Mutating a minibinder against a YceI-like protein from Chloroflexota

The starting design is a helical minibinder of 72 residues, modelled against strands and loops of a lipid/polyisoprenoid-binding YceI-like domain-containing protein from Chloroflexota. Nothing here is measured in a lab: structures and outcomes alike are computed predictions.

Target: MSISRLRQPTLTADFFTGSHRFSASVVLQNRRLTDILNDRLTDFLHIKDVYVSRINNPGEILGTYKTATLLKPHITFVALPTEADGLSKEHKYNTFSKSTEEIFITLPSFEISGRLEIIGKLDLKAILTIGTTKFMPIFQGNAVNALYPSVTFSGPVLLVNKVAVELFSVIEHG

Starting design: MKFKDLSPEEKLELFKKLGIESFKELERILEESEDPYSEEEKREIYFFAFRVFGMFAGSSLSFETLEEIYRS

Predicted complex (target, then binder):
Amino acid sequence: MSISRLRQPTLTADFFTGSHRFSASVVLQNRRLTDILNDRLTDFLHIKDVYVSRINNPGEILGTYKTATLLKPHITFVALPTEADGLSKEHKYNTFSKSTEEIFITLPSFEISGRLEIIGKLDLKAILTIGTTKFMPIFQGNAVNALYPSVTFSGPVLLVNKVAVELFSVIEHG
Amino acid sequence: MKFKDLSPEEKLELFKKLGIESFKELERILEESEDPYSEEEKREIYFFAFRVFGMFAGSSLSFETLEEIYRS
């Protein structure tokens, strides 16, 4: 037994499905949330200090729960409080030139805009392939509720579940 | 008595009683109140507000301050 278990590092984030929002905390255990979400060995995310609302009225909290289990396949995107929380271990070792593309994405119930970092050539097939990374980071992201457009969520990074993507487009400026 | 000592349900009821429906209303109330809100108490209140209204929704806080709120 260790005293350090009493102060386990946690990360609080907003988790979204097609119909609900969960403000919740995850115990990281020396992992990044992105790596936990991409872990193929488990479909369950154990969350705590949970506030539940509908995506059309986030200020109306339906309930609070000390602990809950969220099924990762149903998460369409996650809003994170810092850019660093959205980076994978792979990003930490890649210091070569990167470019940034402005993008537009639709998910069930949401329209997402923001910036995607590209390493090398823009290759949409590679970006959308659901290999070892299911959640892709969108920086300076803004998510608009498609049915209630005054309801928006933004953040330094949104993690978008590739399985939930309906439309993906790179915005051309010129 | 302190905000952190309230249950989630008590915090939700306090926001309802004070008519706090947005960050703008919250920010106004905190600026108009006489001390005793410490900077730590303000961070606790803003953290709760992000749980209710959503991360970064309508906040005027700086990027670094928001990070401190989520990390403290």

On the binder's third helix, Arg51 lies against target Thr12, Ser23 and Tyr51 and hydrogen-bonds to Arg21, Ser23 and Asp49. In the following loop, binder Met55 touches target Ala13, Ala79, Leu80 and Pro81, while binder Phe56 covers target Pro81 and Ser154 to Pro156. The first helix reaches target Tyr51, Ile61 and Thr64, and the fourth reaches Thr12, Pro81, Thr82 and Pro156. All mutations are in the binder.

Mutant 1. For Phe53Leu + Met55Trp + Gly58Leu, the predicted outcome against the starting design is a large loss. Trp55 keeps a backbone hydrogen bond to target Asp14 but leaves Ala13, Ala79 and Leu80, suggesting that its rigid rings cannot follow methionine's path. Binder Leu53 only grazes target Arg21, and binder Leu58 finds no steady partner.

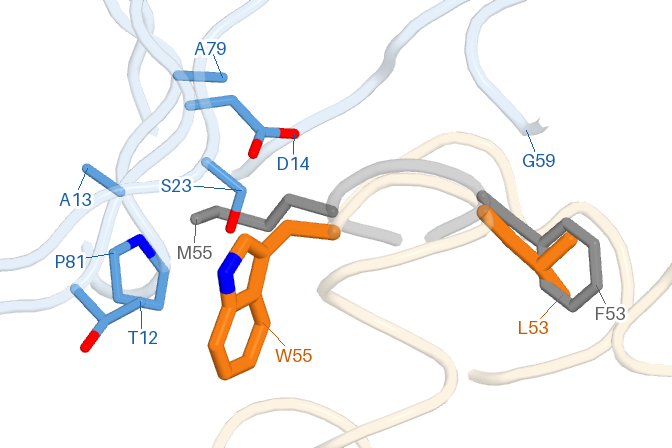
Met55Trp and Phe53Leu near target Asp14, Gly59 and Pro81, with old side chains gray, new ones orange and target residues blue. Each close-up shows one of several predicted models, with close polar atoms joined by dashes; only those that persist from model to model count as bonds in the text.

Mutant 2. The Pro8Glu + Phe53Tyr + Met55Trp variant is predicted to bind less strongly than the starting design. Glu8, in the first helix, hydrogen-bonds to target Tyr51, and Tyr53 settles on target Gly59. However, Trp55 again misses target Ala79 and Leu80, and binder Glu9 loses its hydrogen bond to target Thr64. New contacts need not add up to a better interface.

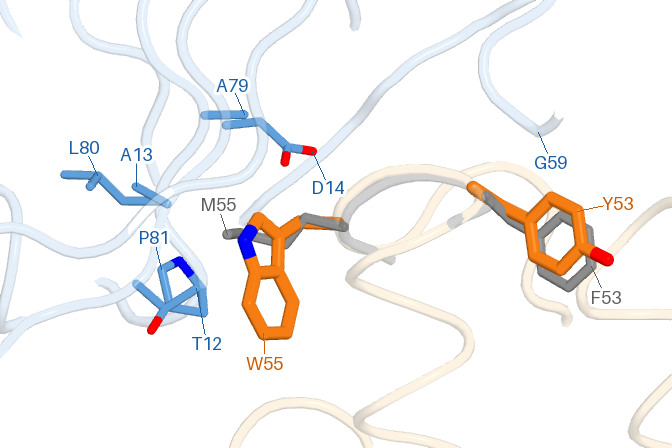
Met55Trp and Phe53Tyr with target Gly59, Ala79, Leu80 and Pro81.

Mutant 3. The binder is altered by Gly19Lys + Phe50Met + Met55Trp, and its modelled grip loosens. Lys19, in a loop, has no steady target contact. Met50 lacks the backbone hydrogen bond that Phe50 makes to target Arg21, and Trp55 lies toward target Thr12 and Asp14, off Ala79 and Leu80. Either change could contribute.

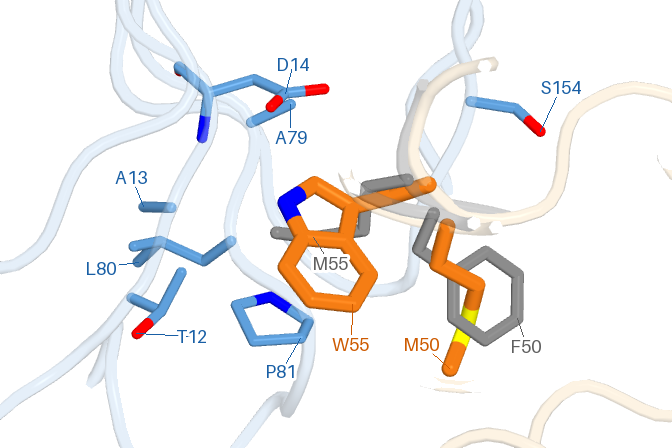
Met55Trp and Phe50Met with target Thr12, Asp14, Ala79 and Leu80.

Mutant 4. Met55Lys, tested alone, severely impairs predicted binding. No reliable placement on the target emerges. Lysine is long and flexible like methionine, but burying its charged tip among target Ala79, Leu80 and Pro81 is probably costly.

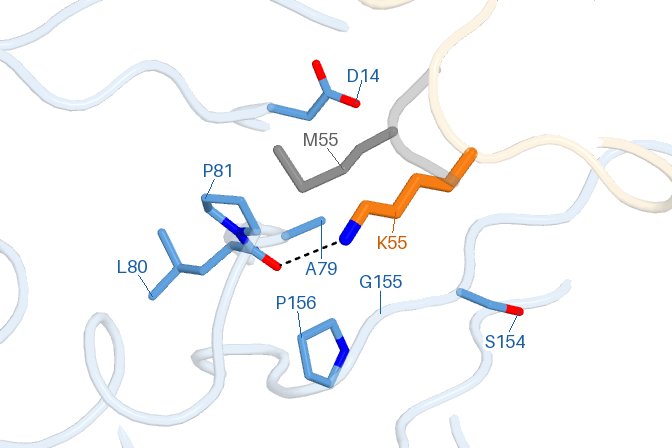
Met55Lys beside target Ala79, Leu80 and Pro81.

Mutant 5. The calculations indicate that Phe53Trp favors complex formation, and it becomes the best design so far. Phe53, in the third helix, only brushes target Arg21, Pro58, Gly59 and Phe153, whereas Trp53 rests on Gly59. Glycine leaves its backbone exposed, so a broad, flat ring plausibly gains by lying against it.

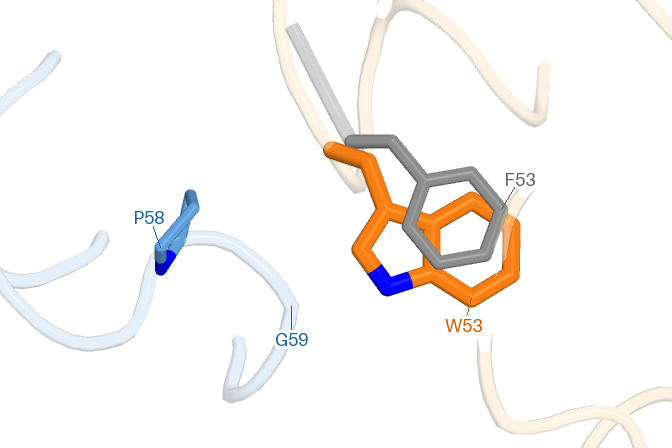
Phe53Trp beside target Pro58 and Gly59.

Mutant 6. For Glu40Asn + Phe47Leu + Trp53Tyr, the computed outcome against the best design so far is a large loss. Tyr53 still covers target Gly59, and binder position 40 has no steady contact either way. The shorter Leu47 gives up Phe47's packing on target Thr12, and binder Met55 slips off target Ala79. These lost contacts are plausible causes, though no mutation is isolated.

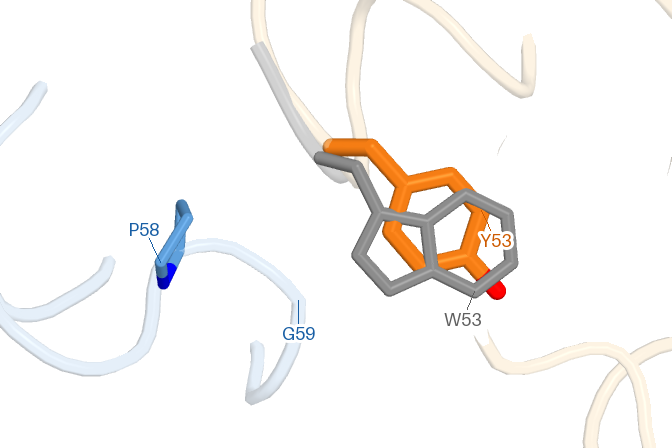
Trp53Tyr beside target Pro58 and Gly59.

Mutant 7. The Leu12Val + Arg51Asn + Phe56Ser variant loses much of the predicted strength of the best design so far. It has no dependable bound pose. All three side chains shrink at contact sites: binder Leu12 meets target Ile61, and binder Phe56 covers target Ser154 to Pro156. Asparagine probably also lacks the reach for Arg51's hydrogen bonds to target Ser23 and Asp49.

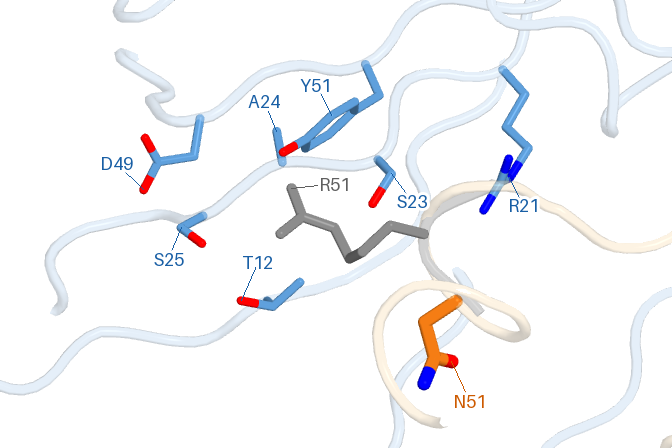
Arg51Asn among target Thr12, Arg21, Ser23, Asp49 and Tyr51.

Mutant 8. The binder is altered by Trp53Phe + Phe56Ala + Thr65Val, and its modelled grip tightens. This is now the best design so far. The restored Phe53 rests on target Gly59, and Val65, in the fourth helix, has no steady contact. Ala56 keeps target Ser154 but releases Gly155 and Pro156, both of which binder Phe63 now touches, along with Gln140. Binder Met55 gains a backbone-to-backbone hydrogen bond with target Ser154. Removing the ring at 56 may let the loop draw closer, but the credit belongs to the three mutations together.

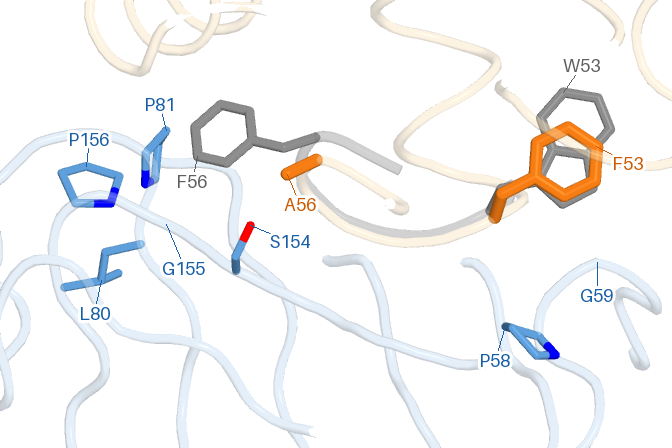
Trp53Phe and Phe56Ala with target Gly59, Ser154, Gly155 and Pro156.

Mutant 9. Phe48Leu + Arg51His + Glu67Ser, taken together, severely impair predicted binding. The binder's position becomes uncertain, so only the old contacts offer clues. Binder Phe48 packs on target Tyr51 and binder Glu67 on target Thr82, and both are shortened. Histidine, short and mostly neutral, is probably a poor stand-in for arginine's long, hydrogen-bonding side chain.

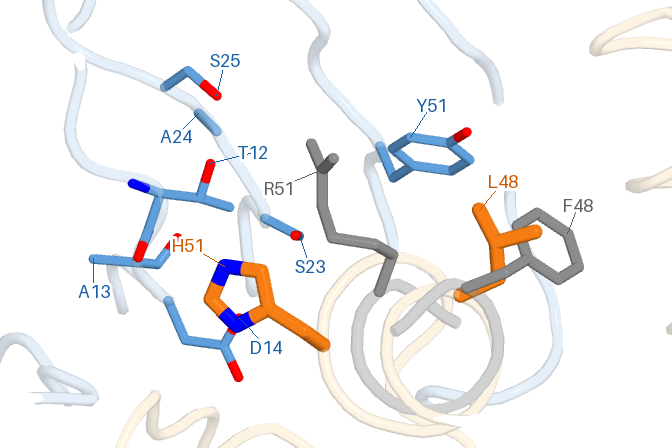
Arg51His and Phe48Leu, laid onto the earlier design's pose, near target Thr12, Ser23 and Tyr51.

Mutant 10. The calculations indicate that Met55Trp + Ser59Tyr + Phe63Leu strongly disfavors complex formation. Binder Tyr59 reaches from the loop to target Ser154, Gly155 and Pro156, but Leu63 loses Phe63's hold on target Gln140, Gly155 and Pro156. Trp55 misses target Leu80, and binder Phe53 leaves target Gly59. The new ring apparently cannot make up for these changes.

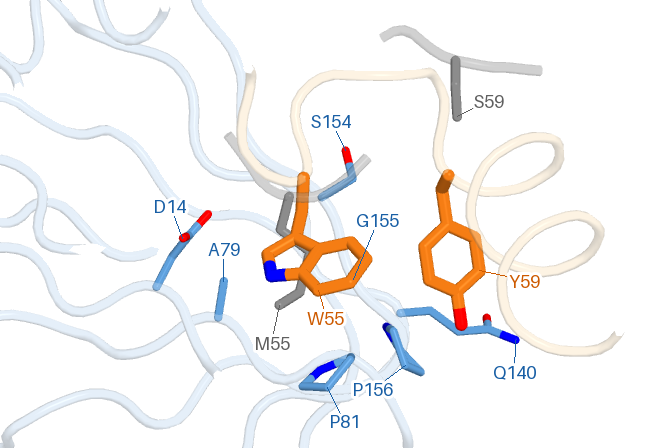
Met55Trp and Ser59Tyr with target Asp14, Pro81 and Ser154 to Pro156.

Mutant 11. For Met55Trp alone, the predicted outcome is a large loss. Tryptophan packs on target Thr12, Ala13, Asp14 and Pro81, but abandons Ala79, Leu80 and the backbone bond with Ser154. New contacts from binder Tyr70 to target Leu11 and Thr12 do not compensate. This isolates a mutation shared by several earlier mutants, and suggests that the site needs a slender shape as well as hydrophobicity.

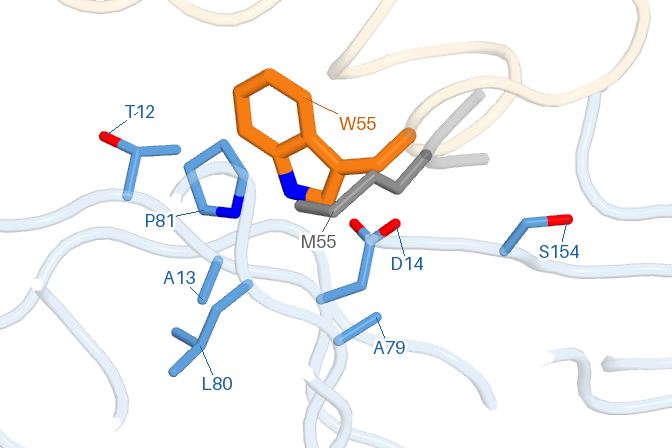
Met55Trp among target Thr12, Asp14, Ala79, Leu80 and Ser154.

Mutant 12. The Phe48Lys + Arg51Thr + Gly54Asn variant is predicted to bind far less strongly than the best design so far. Lys48 forms a salt bridge with target Asp49, and Asn54 packs on target Arg21, Pro58 and Phe153, where glycine makes little contact. But Thr51 loses arginine's links to target Asp49 and Tyr51. The whole binder shifts, breaking the hydrogen bonds from its Glu9 to target Thr64 and from its Met55 to target Asp14. The local gains seem to come at the expense of the overall fit.

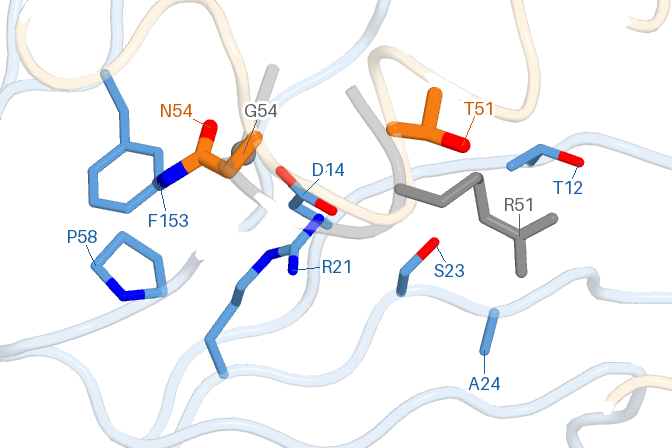
Arg51Thr and Gly54Asn with target Arg21, Ser23, Pro58 and Phe153.

Mutant 13. The binder is altered by Phe53Met, and its modelled grip loosens sharply. Methionine leaves target Gly59 and merely skims Arg21, Pro58 and Phe153, while binder Ala56 loses target Ser154. As with Leu53 earlier, a side chain without a flat ring seems unable to settle on the glycine.

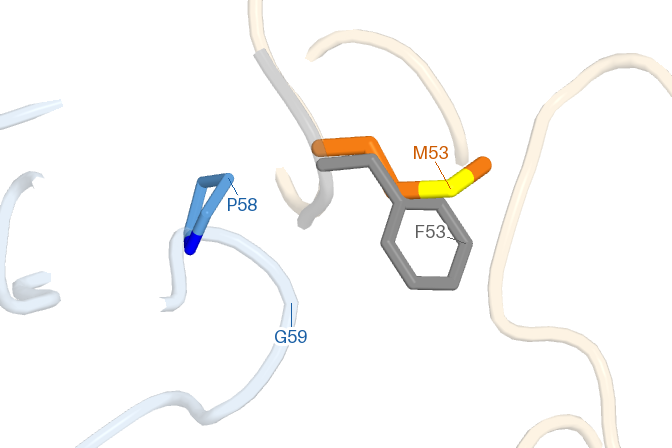
Phe53Met beside target Pro58 and Gly59.

Mutant 14. Phe50Thr + Met55Phe + Ala56Lys, taken together, greatly impair predicted binding. Thr50 makes a backbone hydrogen bond to target Arg21, and Phe55 keeps methionine's backbone bonds. Yet its ring turns from target Ala79, Leu80 and Pro81 toward Ser154 to Pro156, and Lys56 only grazes target Thr152 and Ser154. Vacating methionine's hydrophobic patch is a likely contributor.

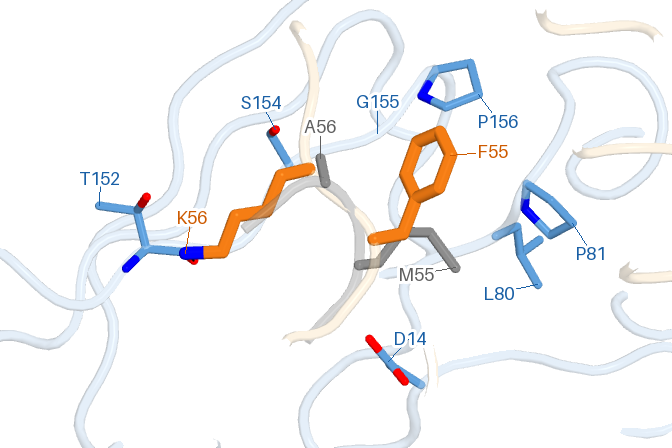
Met55Phe and Ala56Lys with target Leu80, Pro81, Thr152 and Ser154.

Mutant 15. The calculations indicate that Phe50Arg strongly disfavors complex formation. No trustworthy pose remains. Phe50 hardly touches target Arg21 in the best design so far, so its contacts do not explain this. The ring may support the binder's own fold, or the new charge may repel target Arg21.

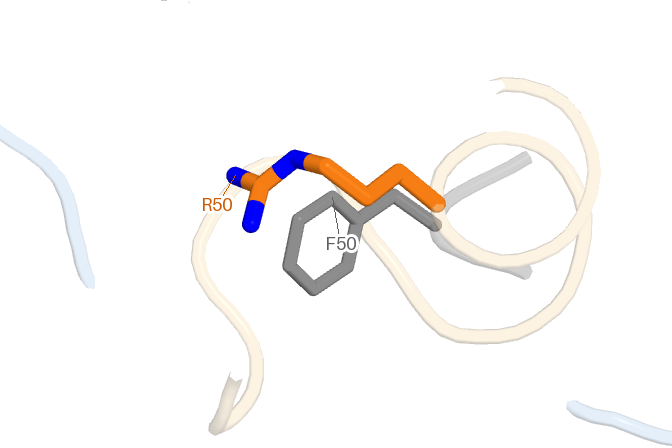
Phe50Arg, with no target residue close enough to be drawn.

Mutant 16. For Ala56Ile, the predicted outcome is a loss. Both side chains pack on target Ser154, so the contacts give no clear reason. A bulky, branched residue may hinder the loop's close approach.

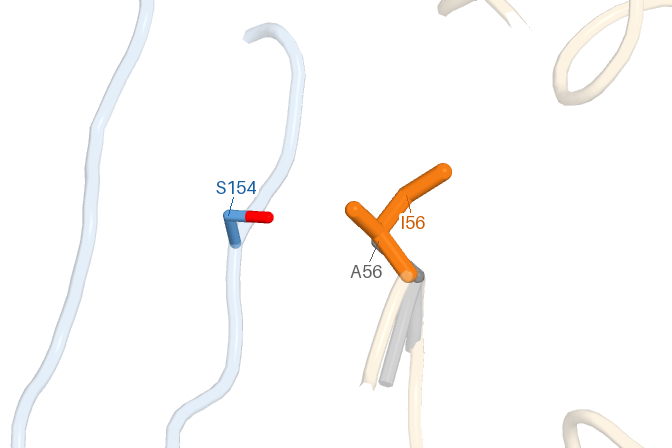
Ala56Ile beside target Ser154.

Mutant 17. The Glu9Lys + Arg51Glu + Phe53Trp variant loses much of the predicted strength of the best design so far. It cannot be placed with confidence. Trp53 helped earlier, so the charge reversals are likelier causes. Lys9 replaces the binder's hydrogen-bond partner for target Thr64, and Glu51 would put a negative charge near target Asp49, whose backbone accepts a hydrogen bond from arginine.

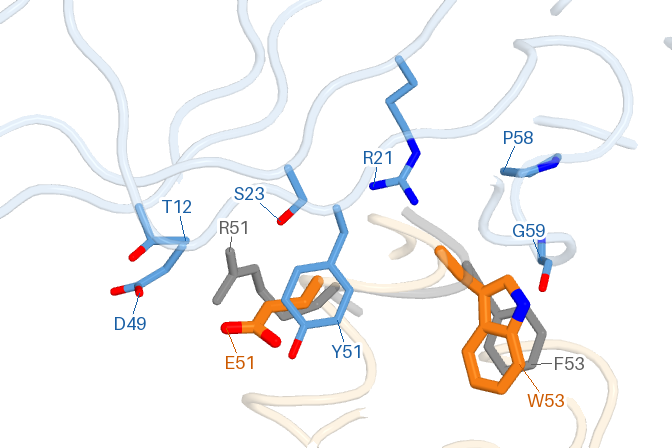
Arg51Glu and Phe53Trp, laid onto the earlier design's pose, near target Ser23, Asp49, Tyr51 and Gly59.

The best design overall is mutant 8, which has a confidently modelled interface and far better predicted binding than the start. Since position 53 returns to phenylalanine, its net change is Phe56Ala + Thr65Val.

Final design: MKFKDLSPEEKLELFKKLGIESFKELERILEESEDPYSEEEKREIYFFAFRVFGMAAGSSLSFEVLEEIYRS

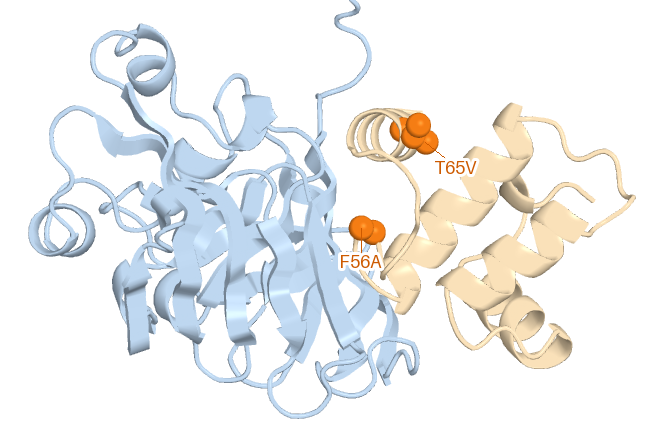
The final complex, with the target pale blue, the binder pale orange and side chains that differ from the start as orange spheres.

For this target, the predictions favor a slender, uncharged methionine at binder position 55, lying on target Ala79, Leu80 and Pro81 while its backbone bonds to Asp14 and Ser154. They favor an aromatic ring at binder 53 over target Gly59, and a small alanine at binder 56 beside target Ser154. They also favor arginine at binder 51, reaching target Ser23, Asp49 and Tyr51, although it is only ever replaced alongside other mutations. With the same caution, they support keeping binder Phe47, Phe48 and Phe63 against target Thr12, Tyr51 and Pro156, respectively. They disfavor tryptophan or lysine at binder 55, methionine at 53, isoleucine at 56 and arginine at 50, where phenylalanine is worth keeping despite its scant contact.